Interviewer: The target is the ribonuclease P protein component from a Bacteroidales bacterium: MTTGFTGMTITRETFKKAERLSSRKTITKLFESGNTLFTRYFKVIWAESETDSPFPARIAFAVPKKRIRHAVIRNLLKRRIREAYRKNKYPFYKFLVSENIQIALMVIFRKDTIEEYSTLEKAVREMLGRISSEIREKRY

The starting design is an 81-residue minibinder: QEEIEEFFAEASESQLERMMALVAEYLDDDFDPEFFVEMGRKAAEDPEYRLAFARKIYELLDEEELEELFRALKEAEEEEQ

A model of the two together, with the target as the first chain:
């Protein structure tokens, strides 16, 4: 088992406060110069962002009102997307550590339908694979 | 794209702050709108941030969403007058 280079054991199914994207400076950097990528279910902005966080990534999730009008449904979707990330982030974190990179990312839901957890889980795995591929392309 | 870039090039600090707060409201309640208002202040101070933020917003929002943002901004300006 490989522990993270940031000096902590990566817990596959937790989602800690330090993994949340909340810094004004980092959000500004995303809008200034972040890389934009689109998948079927998400718009994504991501950027390299060094932090004092023990985790290799900081992430925020958004479900726009334009797409989903009812707040209870937006909150349900956000919970499902966050849970899918929480359960599927370990291979992505191992990749980031192996590349010695820290990133920030903002994930924006782009559909106007209520999606089941299994659909969102596949979408999250695809999204993380696409981000990993982009990171490889920029470095090699 | 011209409309958003022209807005950002010419807008006052308060208009930039309001536009960025509207962007935050579009994106969701996971974001503190004050984070976005500060981006508006930076754009007021620096033309490179004005251009960068305009382009990012254009990349993220489709035509209908952009029209909605400008409509909301216009309504806010009319209330001030």

What does the site look like?

Designer: The target offers a nonpolar patch, including I27, F31, I45 and M106, bordered by basic residues such as R24, K43, K66, R67 and K78. The binder meets it with helices 2 to 5 and their connecting loops. All structures and outcomes here come from computation, not measurement. Each trial is compared with the parent sequence, the best design up to that point.

Interviewer: What does E65V do in helix 5?

Designer: It is predicted to be very damaging. The glutamate forms salt bridges with the target's K43 and R67, while valine only rests against target K66. Binder helix 3 also loses some contacts, so the missing charge need not be the cause.

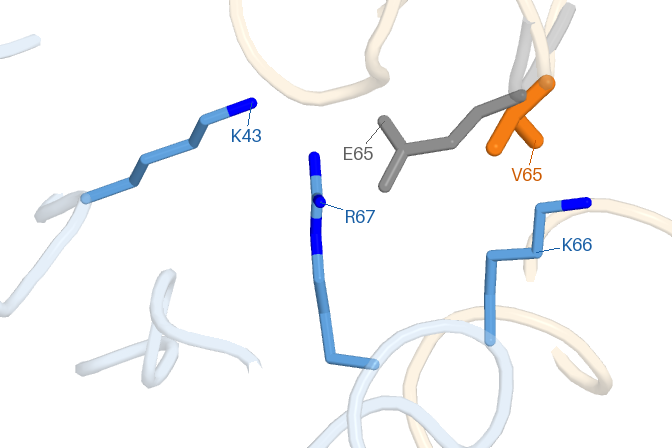
The E65V swap beside target K43, K66 and R67, with the old side chain gray, the new one orange and target residues blue. Each close-up shows one of several predicted models, with close polar atoms joined by dashes; the text goes by what most predictions agree on, which may be fewer bonds.

Interviewer: And L60I, in helix 4?

Designer: The predicted effect is positive. Isoleucine keeps leucine's contacts with the target's F31 and I45 and its backbone hydrogen bond to target K43, and it also reaches target I108. Its different branching probably suits this nonpolar surface. L60I enters the parent sequence.

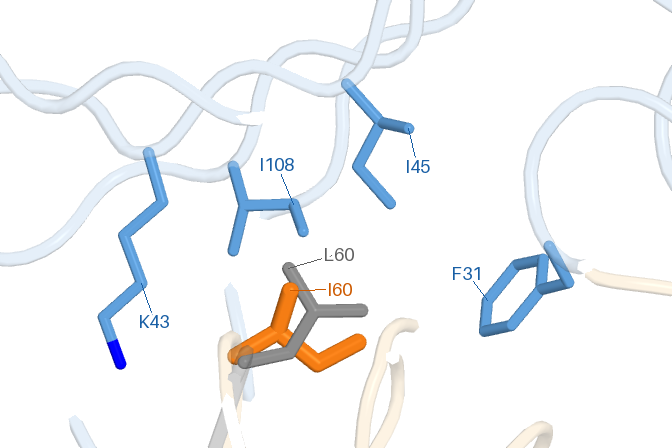
The L60I swap with target F31, K43, I45 and I108.

Interviewer: What about K56E, in the same helix?

Designer: It ranks far worse, and the binder has no reliable predicted placement. Lysine lays its hydrocarbon stem on the target's F31 and I45 and hydrogen-bonds to target T36 and the G34 backbone. Shorter and oppositely charged, glutamate probably cannot do both jobs.

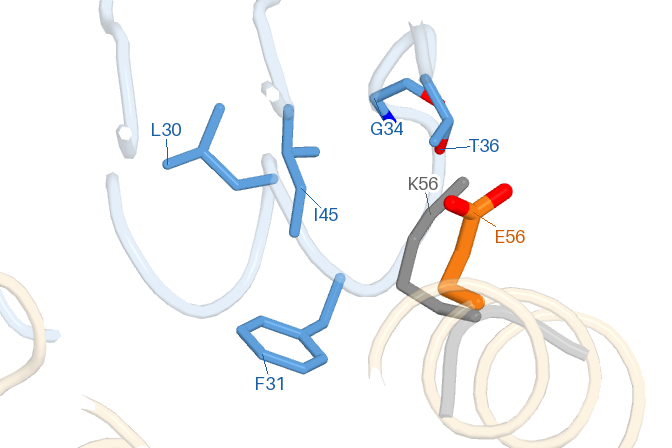
The K56E variant laid onto the parent's pose, with target F31, G34, T36 and I45.

Interviewer: How do F35A, E38H and E78A fare together?

Designer: They are predicted to destabilize the complex greatly. In helix 3, alanine keeps phenylalanine's contacts with target R24 and I27 but loses S22, and histidine gives up the salt bridge to R24. Binder position 78, in helix 5, has no lasting target contact either way. No single swap can be blamed.

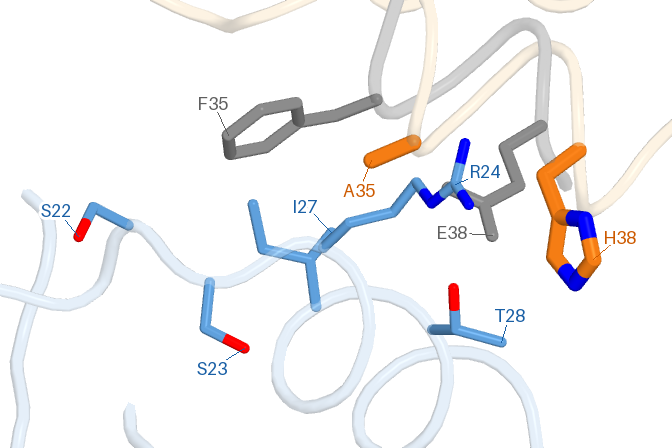
The F35A and E38H swaps with target S22, R24, I27 and T28.

Interviewer: What happens with M39A, in helix 3?

Designer: This variant is predicted to bind more weakly. Methionine lies against the target's T28 and F31. Alanine stays on T28, adding a backbone hydrogen bond, but no longer reaches the aromatic ring, which is the likely cost.

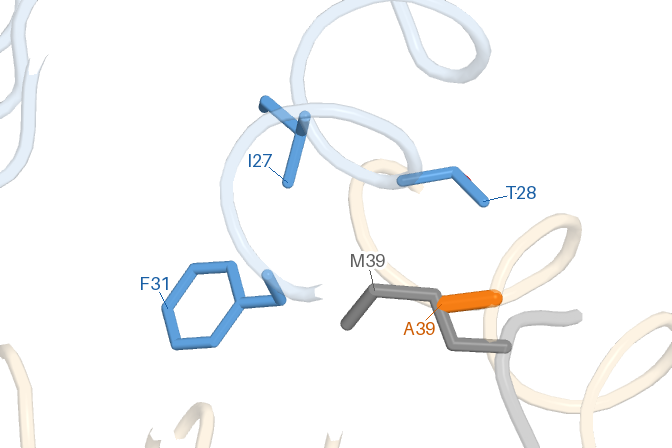
The M39A swap with target I27, T28 and F31.

Interviewer: And L27Y, E59A and D62P together?

Designer: The predicted effect is strongly negative, and the binding arrangement becomes uncertain. In the parent, L27 in helix 2 touches target I108, E59 in helix 4 hydrogen-bonds to target T36, and loop residue D62 pairs with target R67. Added bulk, lost polar groups or proline's rigidity could each contribute.

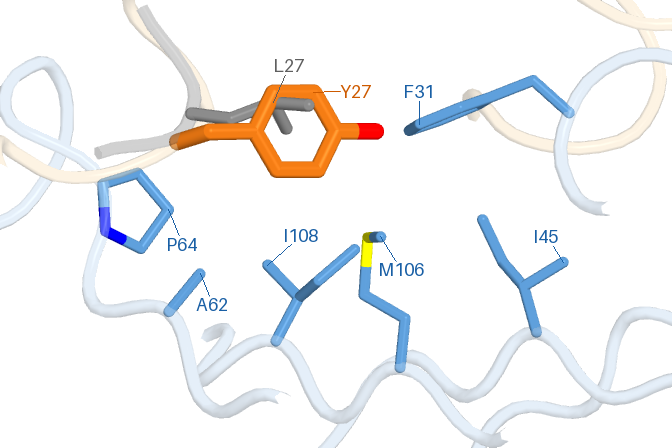
The L27Y swap with target F31, I45, M106 and I108.

Interviewer: What does F35Q do alone?

Designer: It ranks far worse. Glutamine hydrogen-bonds to target T28 and the R24 backbone, but loses phenylalanine's contacts with target S22 and I27. The polar gains apparently fail to make up for leaving a nonpolar surface.

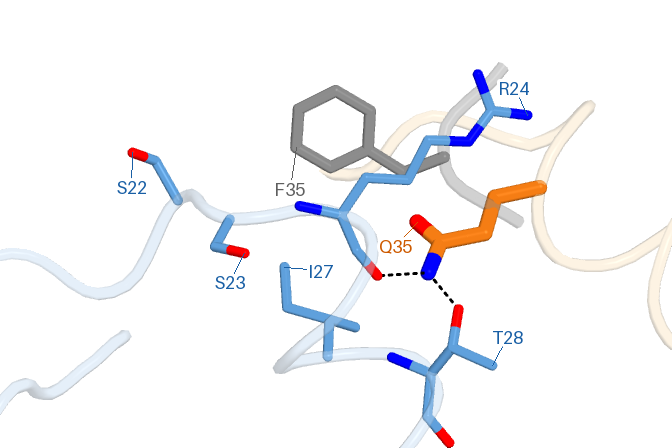
The F35Q swap with target S22, R24, I27 and T28.

Interviewer: What about F35S with F53L and K56V?

Designer: That combination is predicted to be damaging. Serine hydrogen-bonds to target R24 but, like glutamine, leaves I27. In helix 4, leucine keeps target F31 and loses E32. Valine retains lysine's contacts with target F31 and I45, without its hydrogen bonds. Any of these losses may matter.

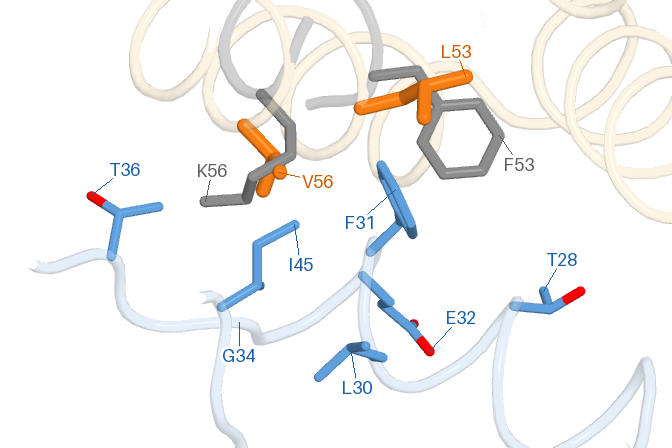
The K56V and F53L swaps with target F31, E32, G34, T36 and I45.

Interviewer: How does M39E fare?

Designer: It is predicted to bind much more weakly. Glutamate hydrogen-bonds to target T28 but, like alanine, loses methionine's contact with target F31. Placing a charge beside the nonpolar patch may add a further penalty.

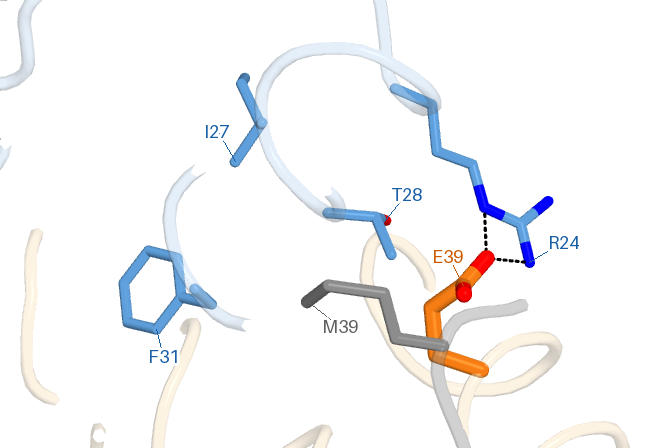
The M39E swap with target R24, I27, T28 and F31.

Interviewer: And E34V, M39L and D62S together?

Designer: They are predicted to destabilize the complex substantially. In helix 3, valine loses glutamate's faint contact with target R24, and leucine touches target T28 but misses F31. Serine drops the loop's salt bridge to target R67. The swaps cannot be separated, though the missing F31 contact echoes the other replacements of binder M39.

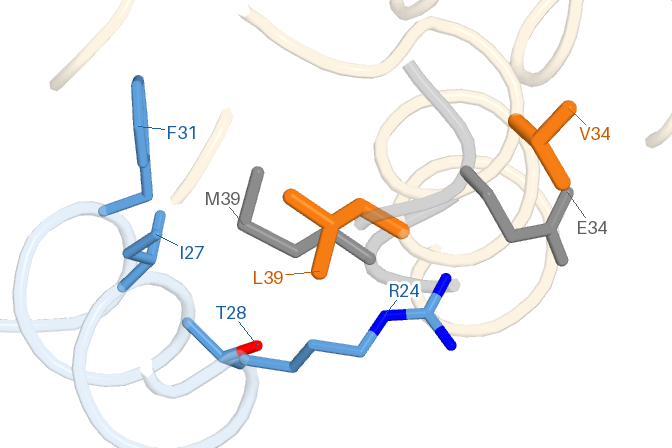
The M39L and E34V swaps with target R24, I27, T28 and F31.

Interviewer: What does E65G do?

Designer: It is predicted to be tolerated, ranking about level with the parent, which stays unchanged. Glycine loses the salt bridge to target R67 and makes no lasting contact. That bridge therefore looks dispensable here, and the contacts do not explain why valine fares so differently in the starting design.

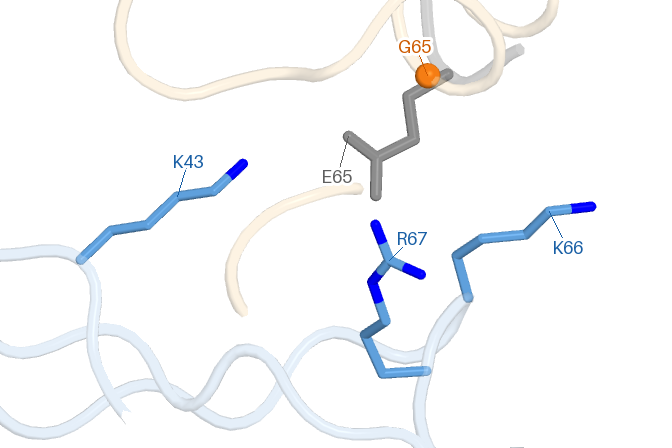
The E65G swap with target K43, K66 and R67.

Interviewer: What about D29V with F35A and E38H?

Designer: This set is predicted to be advantageous. Valine, in the loop after helix 2, trades salt bridges with target K65 and R74 for light contact with target F61, A62, K78 and M106. Binder A35 still touches target R24 and I27, and H38 rests against R24 in place of a salt bridge. Nearby, binder Y26 and L27 gain backbone-to-backbone hydrogen bonds with target K65 and V63.

F35A and E38H rank far worse when accompanied by E78A, so context matters. Valine may let the loop settle differently, but it is never tested alone. All three swaps join the parent sequence.

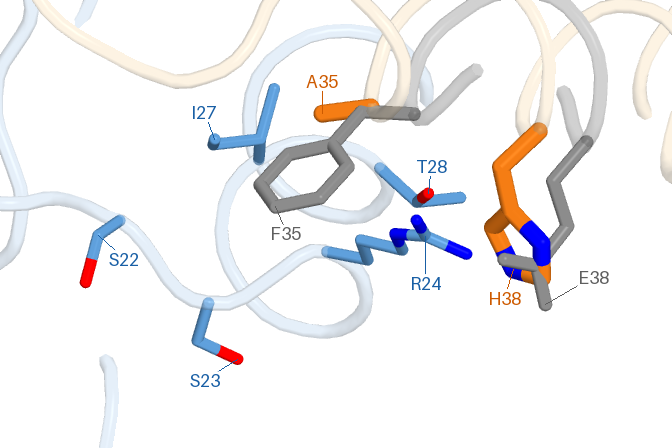
The F35A and E38H swaps with target S22, R24, I27 and T28.

Interviewer: How do E25D, F36Y and E68D fare?

Designer: They rank worse. In helix 2, the shorter aspartate keeps the salt bridge to target K65 but no longer lies against it. In helix 5, aspartate loses the bridge to target K66. Tyrosine, in helix 3, loses phenylalanine's contact with target F31, and binder D30 loses its hydrogen bonds to the target's F61 backbone. This trial cannot apportion the cost.

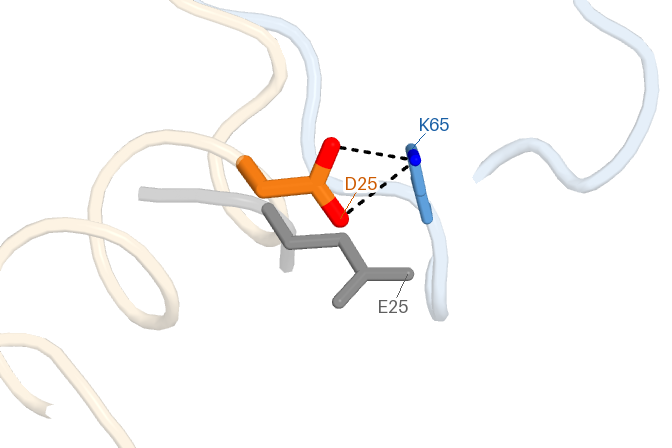
The E25D swap with target K65.

Interviewer: And F36Y by itself?

Designer: It is predicted to be highly damaging. The contact with target F31 again disappears, and binder D30 loses contacts with target A60 and F61. The added hydroxyl may be hard to accommodate near the nonpolar patch. The contacts do not explain why the preceding combination suffers less.

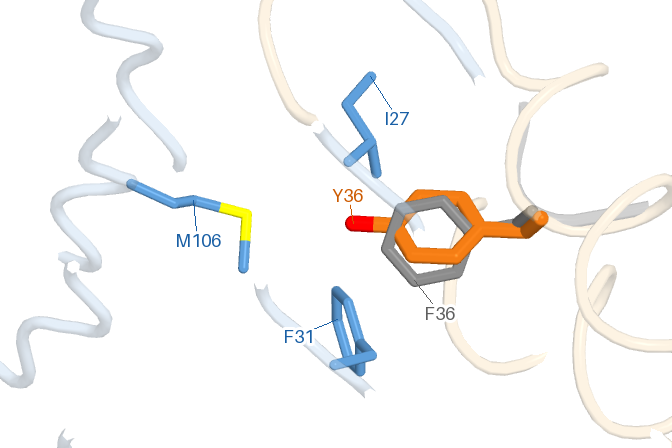
The F36Y swap with target I27, F31 and M106.

Interviewer: What if F36Y comes with M39A and E80A?

Designer: The predicted effect is strongly negative. Tyrosine now touches target I27, F31 and M106, perhaps using room vacated by methionine, but binder A39 only grazes target T28 and F31. Binder position 80, in helix 5, has no lasting contact before or after. Restoring the ring's contacts does not rescue this combination.

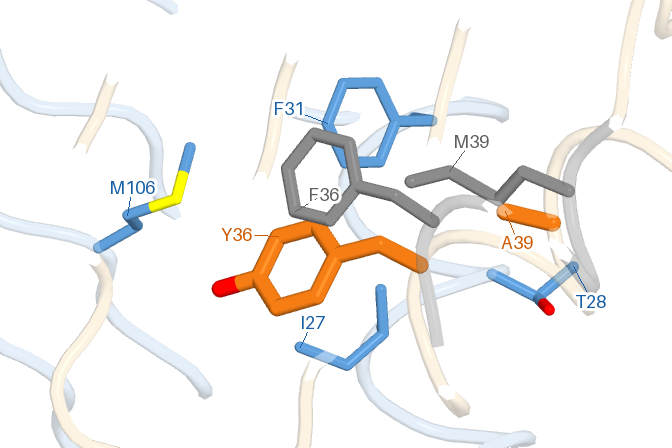
The F36Y and M39A swaps with target I27, T28, F31 and M106.

Interviewer: What about K56R, I60Q and L61Y?

Designer: The variant is predicted to bind far more weakly. Arginine hydrogen-bonds to the target's F31 and G34 backbone, but loses lysine's nonpolar contacts with F31 and I45 and its bond to T36. Glutamine bonds to target T36 and keeps I45, yet loses isoleucine's contacts with target F31 and I108. Loop position 61 only brushes target K43 either way. Reduced cover of the nonpolar patch is a plausible shared cause.

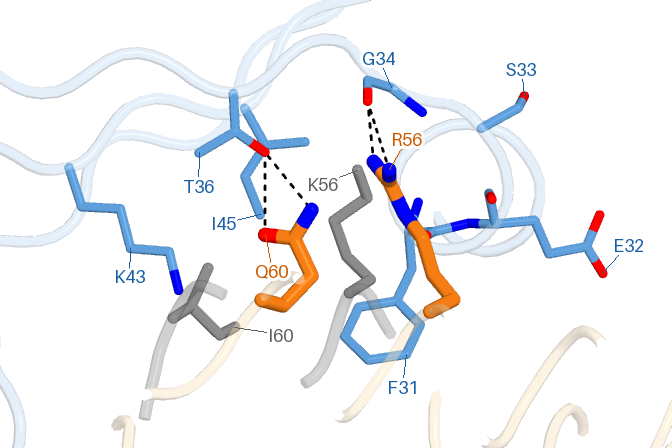
The K56R and I60Q swaps with target F31, G34, T36, K43 and I45.

Interviewer: Which design comes out best overall?

Designer: The one carrying D29V, F35A, E38H and L60I. It ranks far better than the start, and its interface is predicted with confidence.

Its sequence is: QEEIEEFFAEASESQLERMMALVAEYLDVDFDPEAFVHMGRKAAEDPEYRLAFARKIYEILDEEELEELFRALKEAEEEEQ

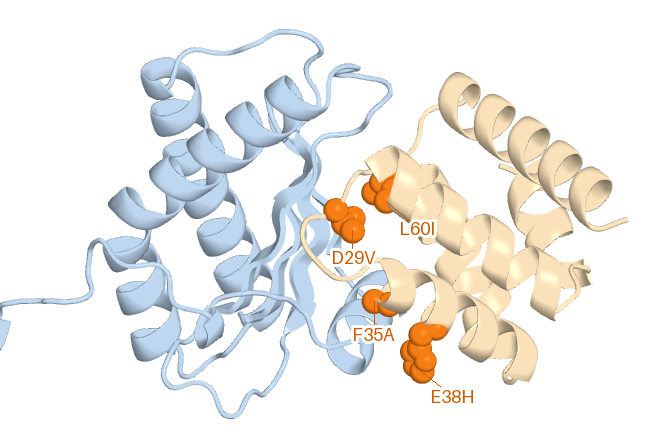
The whole final complex, with the target pale blue, the binder pale orange and side chains that differ from the start as orange spheres.

Interviewer: So what does this target want from a binder?

Designer: The predictions favor close nonpolar cover of the target's F31 and its neighbors. On the binder, that means phenylalanine at 36, a long, flexible methionine at 39 and isoleucine at 60, with F53 alongside. Lysine suits binder position 56, offering both a nonpolar stem and a hydrogen-bonding tip. Binder position 35 appears to prefer a nonpolar side chain touching target I27, and alanine can suffice in the set with V29 and H38.

At the edge, the best model pairs the backbone of binder Y26, L27 and D30 with target K65, V63 and F61, while acidic binder residues such as D28, D62 and E64 meet basic neighbors. Not every salt bridge is needed, as E65G suggests. The predictions argue against tyrosine at binder position 36, glutamate at 39 or 56, valine at 65, and generally against trading contact with the nonpolar patch for side-chain hydrogen bonds.